Side-chain swaps in a minibinder against a response regulator

Target, a response regulator or one domain of it: MNKKYQIAVVDDETEILDLLNRFLSRNPIFSISSFSNPVTALEHITEGKYDLVMLDIMMPQMNGIDVLEKIKDKNDKQKVIMMTAYSTLDKVLKAHKVGATNYVMKPFSSLDSLEKKILEVLAER

Starting minibinder, 89 residues: SRRLKEKVREALLEAVREARREMEERGIDPVEHPGLFIAVIAVAFGQKLKKISDDPPEKFQGVFEDVNPEEDDEEIAERLFRKADKILQ

The site combined a target helix bearing L89, D90, V92, L93 and H96, a strand bearing Y103 and M105, and loops bearing Y86, T88, P107 and S109. Binder helix 2 lay across the largely hydrophobic middle. Binder helix 1 and the following loop met the target helix, while binder helix 3 reached the target loops.

All structures and binding effects described here were computed, not measured. Each step was made on the baseline, meaning the best design up to that point, and compared with it.

Step 1. V40→W replaced a valine in binder helix 2 that rested against target L89 and L93. The swap was predicted to be deleterious and was dropped. The variant could not be placed reliably on the target, perhaps because a rigid indole ring was too large for the space beside these leucines.

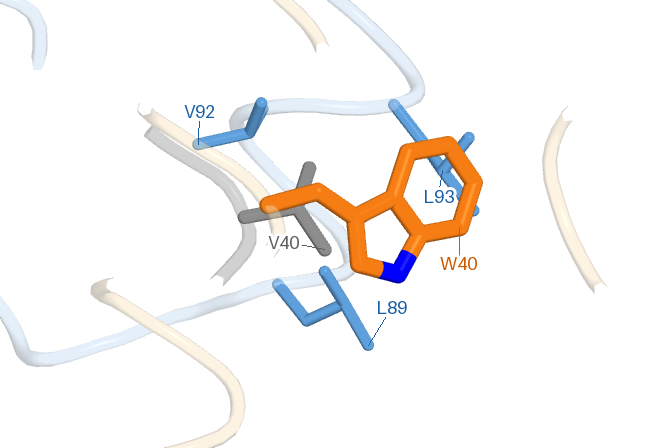
Binder V40→W, with the old side chain in gray, the new one in orange, and target L89, V92 and L93 in blue. Throughout, dashed lines are the polar contacts of just the one model drawn; the text goes by what most predictions agree on, which may be fewer bonds.

Step 2. V43→I added a carbon to a helix 2 side chain that touched target T88. This was predicted to be beneficial, and the variant became the baseline. I43 kept that contact and also reached target L89 and V92. It probably filled spare hydrophobic space while preserving the branched shape of valine.

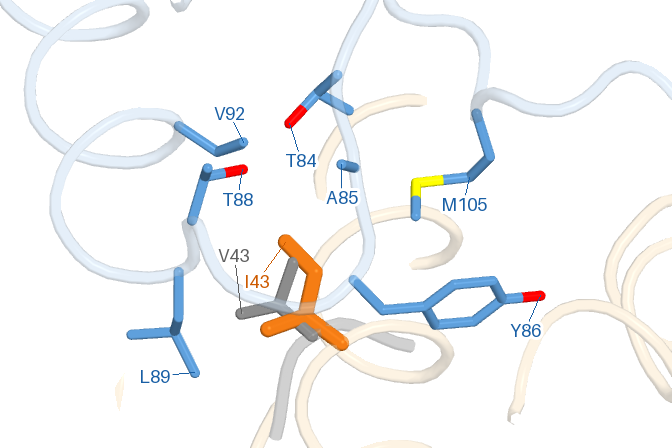
Binder V43→I among target residues including T88, L89 and V92.

Step 3. R26→G removed a helix 1 side chain that lay against target L93 and, in the starting design, had formed a salt bridge with target D90. The predicted effect was strongly deleterious, so R26 stayed. No dependable binding arrangement emerged. Glycine may have both uncovered the target leucine and loosened the binder helix.

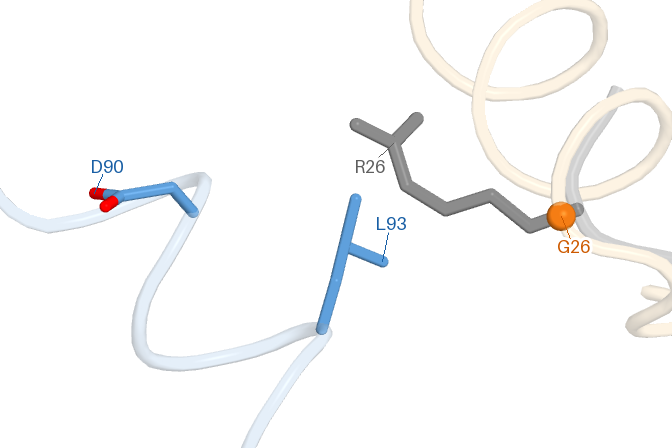
Binder R26→G beside target D90 and L93.

Step 4. G62→R put a long, charged side chain on helix 3, where glycine had only grazed target S109. The swap was predicted to be neutral and was not kept. R62 made similarly little contact with S109, and binder E58 lost its packing against target Y86. The arginine likely sat mostly in solvent.

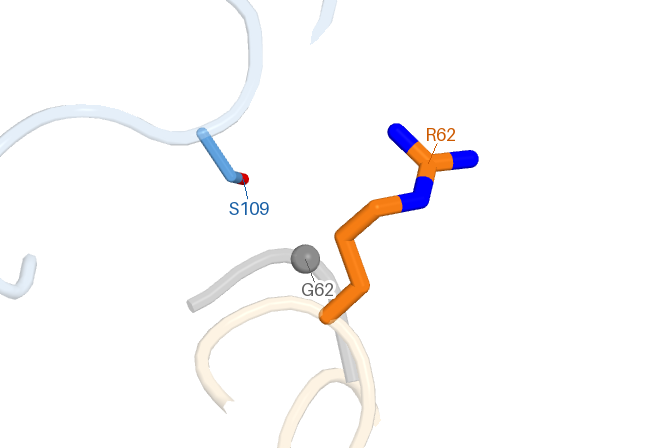
Binder G62→R near target S109.

Step 5. V40→L lengthened the helix 2 residue that met target L89 and L93. The prediction was neutral, leaving V40 in the baseline. L40 reached target V92 as well, but binder L36 lost touch with target L93. The position seemed to tolerate a modestly larger aliphatic group, with packing redistributed for no net gain.

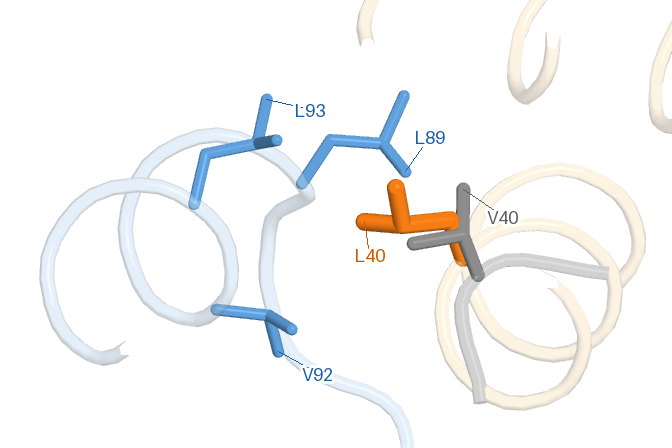
Binder V40→L against target L89, V92 and L93.

Step 6. I43→M exchanged the branched helix 2 residue contacting target T88, L89 and V92 for a longer, unbranched one. It was predicted to be deleterious, and I43 remained. M43 held those contacts and added target T84 and M105, while binder L36 came away from target V92. Wider reach apparently did not make up for greater flexibility and a disturbed neighbour.

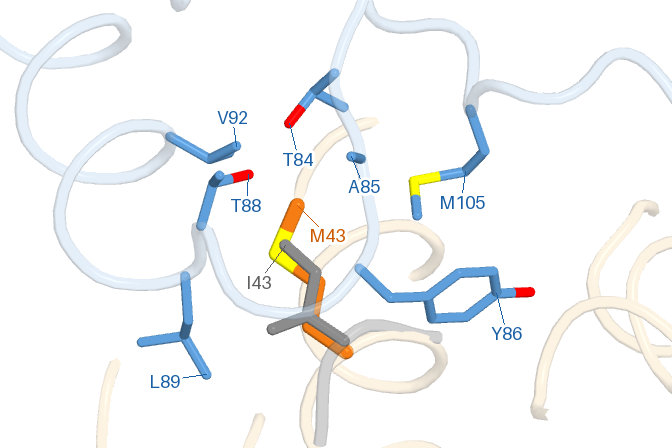
Binder I43→M with target residues including T84, T88, L89, V92 and M105.

Step 7. M23→E introduced a negative charge on helix 1, where methionine had made marginal contact with target L93. This came out neutral in the prediction and was not carried forward. E23 was just as peripheral, which suggested that the position contributed little to the interface.

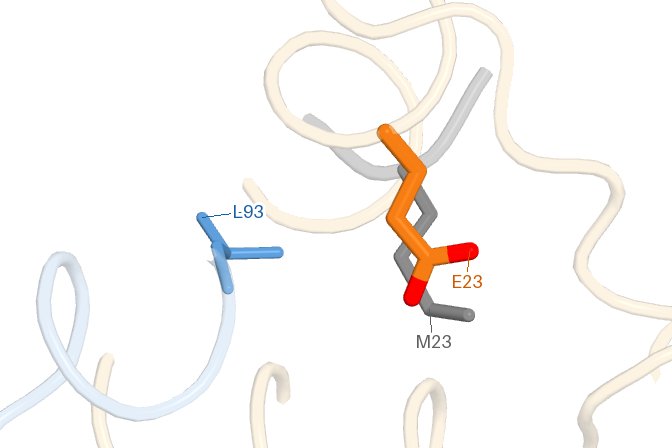
Binder M23→E near target L93.

Step 8. H33→Y changed the ring that leaned on target H96 from the loop between binder helices 1 and 2. The swap was predicted to be neutral, and the baseline kept H33. Y33 also leaned on H96, although binder L36 lost contact with target V92. Either ring appeared able to cover the target histidine.

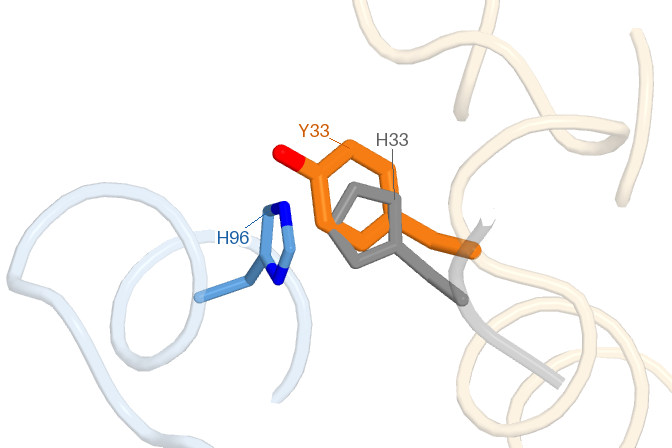
Binder H33→Y next to target H96.

Step 9. I43→R placed a positive charge on helix 2, where isoleucine had nestled against target T88, L89 and V92. It was predicted to be strongly deleterious and was discarded. The variant had no well-defined position on the target. A likely cause was the cost of burying a long, charged group among nonpolar side chains.

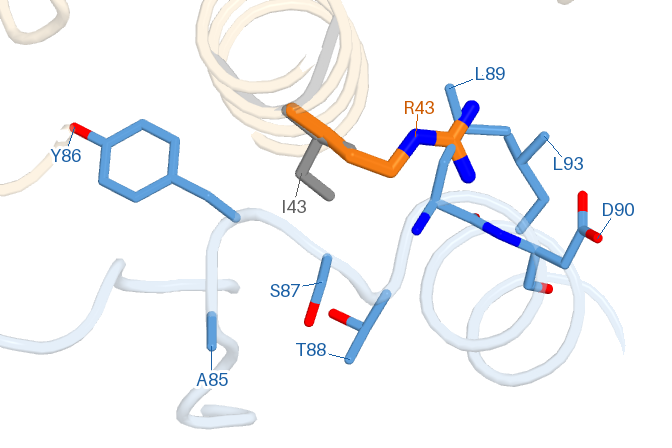
Binder I43→R, laid onto the earlier design's pose, with target residues including Y86, T88, L89, D90 and L93.

Step 10. I43→H and G62→Q were made together. In helix 2, I43 had contacted target T88, L89 and V92; in helix 3, G62 had brushed target S109. The pair was predicted to be deleterious, and neither swap was kept. The modelled complex was too uncertain to assign contacts. A polar ring at position 43 was the more plausible cause, since position 62 had tolerated arginine, but the effects were not separated.

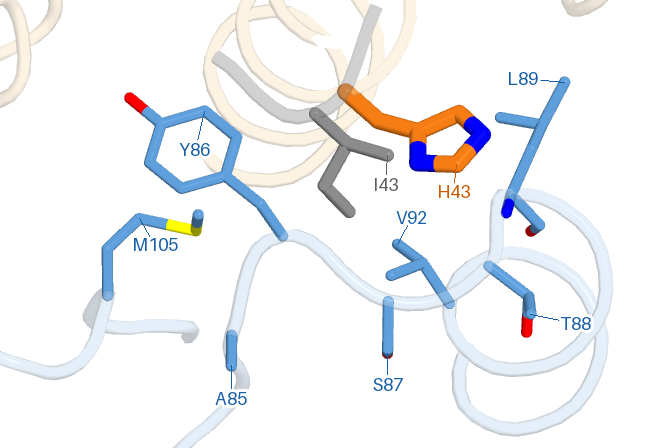
Binder I43→H with target residues including T88, L89, V92 and M105.

Step 11. L36→M altered a helix 2 leucine that spanned target V92, L93, H96 and Y103. The predicted effect was deleterious, so L36 was retained. M36 touched the same residues, but binder I43 lost target V92. The contacts explained little beyond that; leucine's branched shape may simply have fitted better between the target helix and strand.

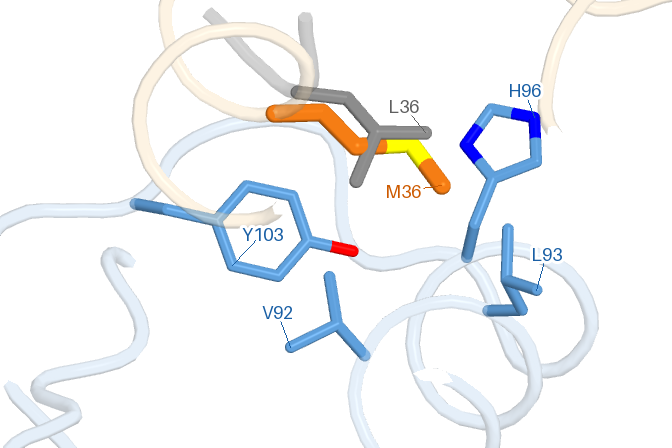
Binder L36→M amid target V92, L93, H96 and Y103.

Step 12. I28→N and I43→S made two binder isoleucines polar. I28, in the loop after helix 1, had touched target H96, and I43 in helix 2 had touched target T88, L89 and V92. Together they were predicted to be deleterious, and the baseline stood. No trustworthy complex resulted. Loss of hydrophobic surface was a reasonable explanation, though neither swap could be blamed individually.

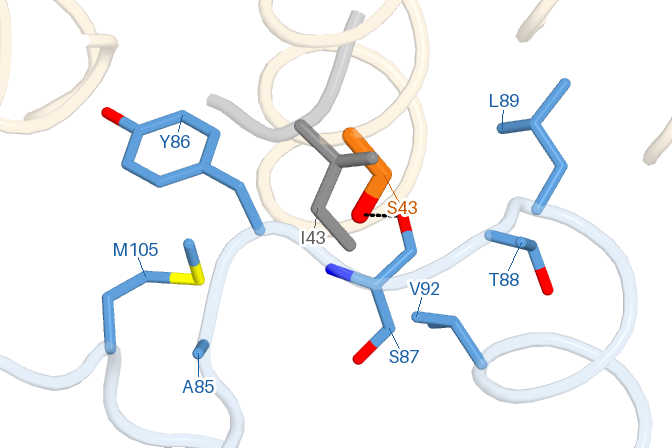
Binder I43→S with target residues including T88, L89 and V92.

Step 13. A42→M extended a small helix 2 residue that, in the baseline, touched target Y86. The swap was predicted to be beneficial and was adopted. M42 contacted both Y86 and M105 of the target. Elsewhere, binder Q61 gained a hydrogen bond to target S109, and binder E58 left target Y86. Methionine probably helped here by covering nonpolar surface beyond the reach of alanine, whereas at positions 36 and 43 it had displaced residues that already fitted.

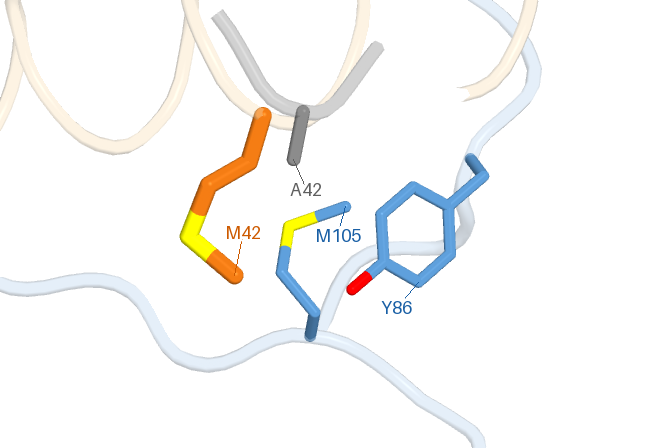
Binder A42→M beside target Y86 and M105.

Step 14. K48→R in helix 2 and E71→D in a binder loop each preserved charge at a position with no consistent target contact. The combination was predicted to be beneficial, and both swaps entered the baseline. Neither new residue engaged the target steadily, and binder I43 lost its contact with target T88. The contacts did not explain the gain, and neither swap was tested alone.

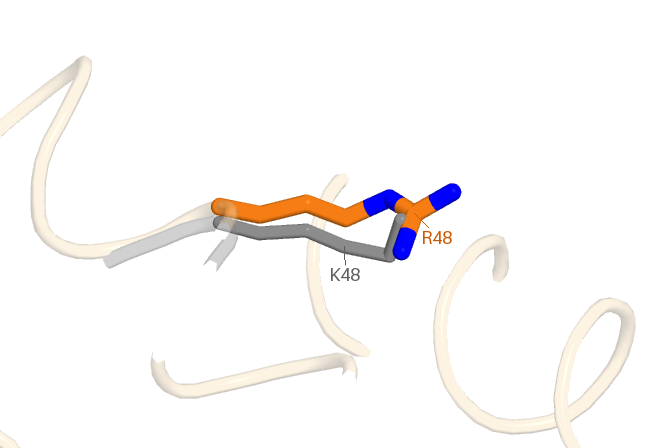
Binder K48→R, with no target residue close enough to be drawn.

Step 15. G35→N added an amide side chain to helix 2, where glycine had only skimmed target Y103. This was predicted to be strongly beneficial and gave a new baseline. N35 hydrogen-bonded to target N102 and to the backbone of target T101. Binder Q47 also gained a hydrogen bond to the backbone of target Y86, while binder M42 stopped packing against that tyrosine. A short amide can both donate and accept hydrogen bonds, and it likely anchored the helix to polar groups bordering the hydrophobic patch.

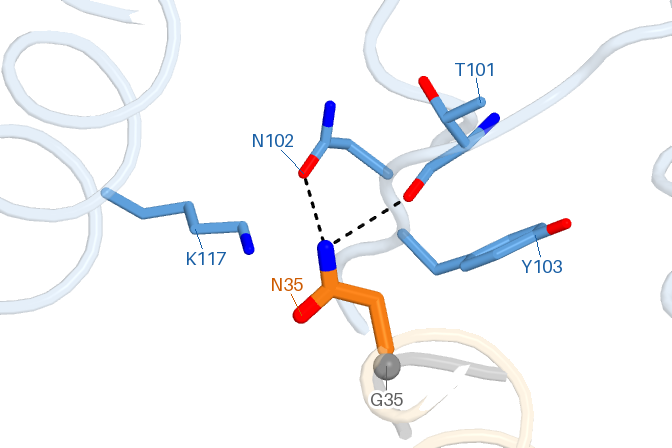
Binder G35→N with target T101, N102, Y103 and K117.

Step 16. E22→W and Q61→R were applied together. E22 in helix 1 had scarcely met target L93. Q61 in helix 3 had packed against target S109 and hydrogen-bonded to target Y86 and S109, as well as to the backbone at P107 and S109. The prediction was strongly deleterious, and both swaps were dropped. W22 lay on target L89 and L93, but binder L36 lost V92 and L93, and binder V40 lost L93. R61 still touched S109 but made none of the glutamine's hydrogen bonds. A new hydrogen bond from binder N35 to target K117 and renewed packing of binder E58 on target Y86 did not compensate. Crowding by tryptophan, loss of the polar network, or both could have been responsible.

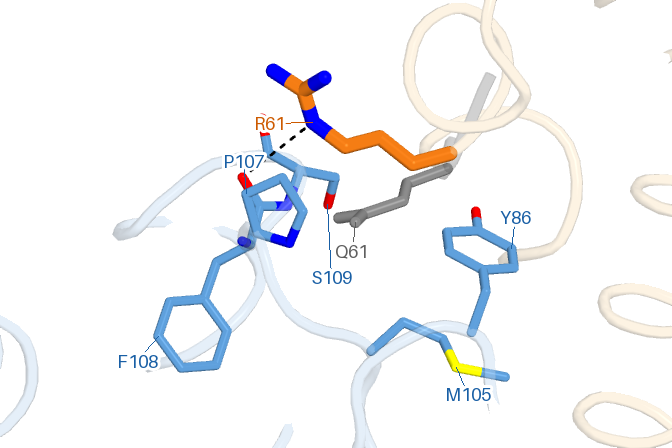
Binder Q61→R with target Y86, M105, P107, F108 and S109.

Step 17. I28→R replaced the binder loop isoleucine that by then rested on target H96 and K97. The swap was predicted to be deleterious, so I28 stayed. R28 packed against H96 and hydrogen-bonded to it, and binder H33 gained a hydrogen bond to it too, but the K97 contact disappeared. Hydrogen bonds at the rim may have been worth less than the lost packing, particularly with a positive charge brought near the target lysine.

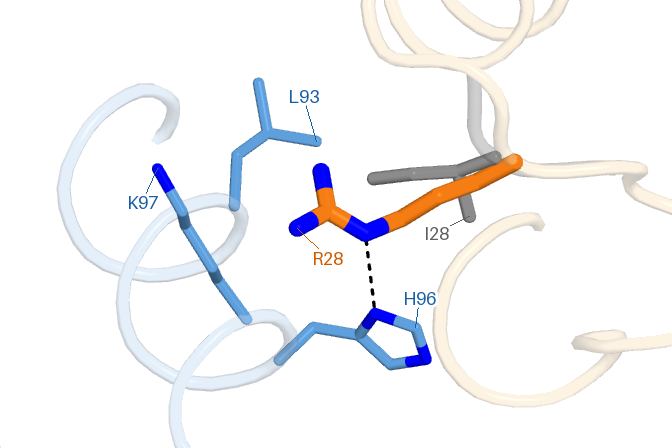
Binder I28→R near target L93, H96 and K97.

The best design was the baseline set in step 15, carrying G35→N, A42→M, V43→I, K48→R and E71→D. It was predicted to be a large improvement on the starting design, and its interface was modelled with confidence.

Final sequence: SRRLKEKVREALLEAVREARREMEERGIDPVEHPNLFIAVIMIAFGQRLKKISDDPPEKFQGVFEDVNPEDDDEEIAERLFRKADKILQ

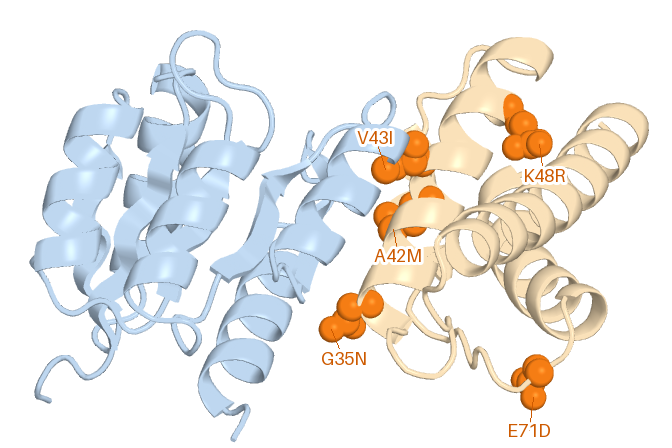
The whole final complex, with the target in pale blue, the binder in pale orange, and side chains that differ from the start as orange spheres.

For this target, the predictions favored a binder helix with medium-sized, branched aliphatic residues at its centre. Binder L36 covered target V92, L93, H96 and Y103; valine or leucine at binder position 40 covered target L89 and L93; and binder I43 met target Y86, L89, V92 and M105. Alongside them, binder A39 sat on target Y103, and position 42 benefited from a longer nonpolar side chain reaching target M105.

Around that centre, the favored design used neutral amides: binder N35 at target T101 and N102, Q47 at the target Y86 backbone, and Q61 at target Y86, P107 and S109. Of these, only N35 was tested by a single swap. Along the target helix, the predictions supported keeping binder R26 against L93, a nonpolar residue at binder position 28 against H96 and K97, and histidine or tyrosine at binder position 33 against H96.

The predictions argued against a bulky ring at binder position 40, methionine at 36 or 43, arginine at 28 or 43, and glycine at 26. Paired swaps gave less direct warnings about polar residues at 43 and about combining W22 with R61. Added contacts were not enough on their own, especially when they came at the expense of the packing around binder L36.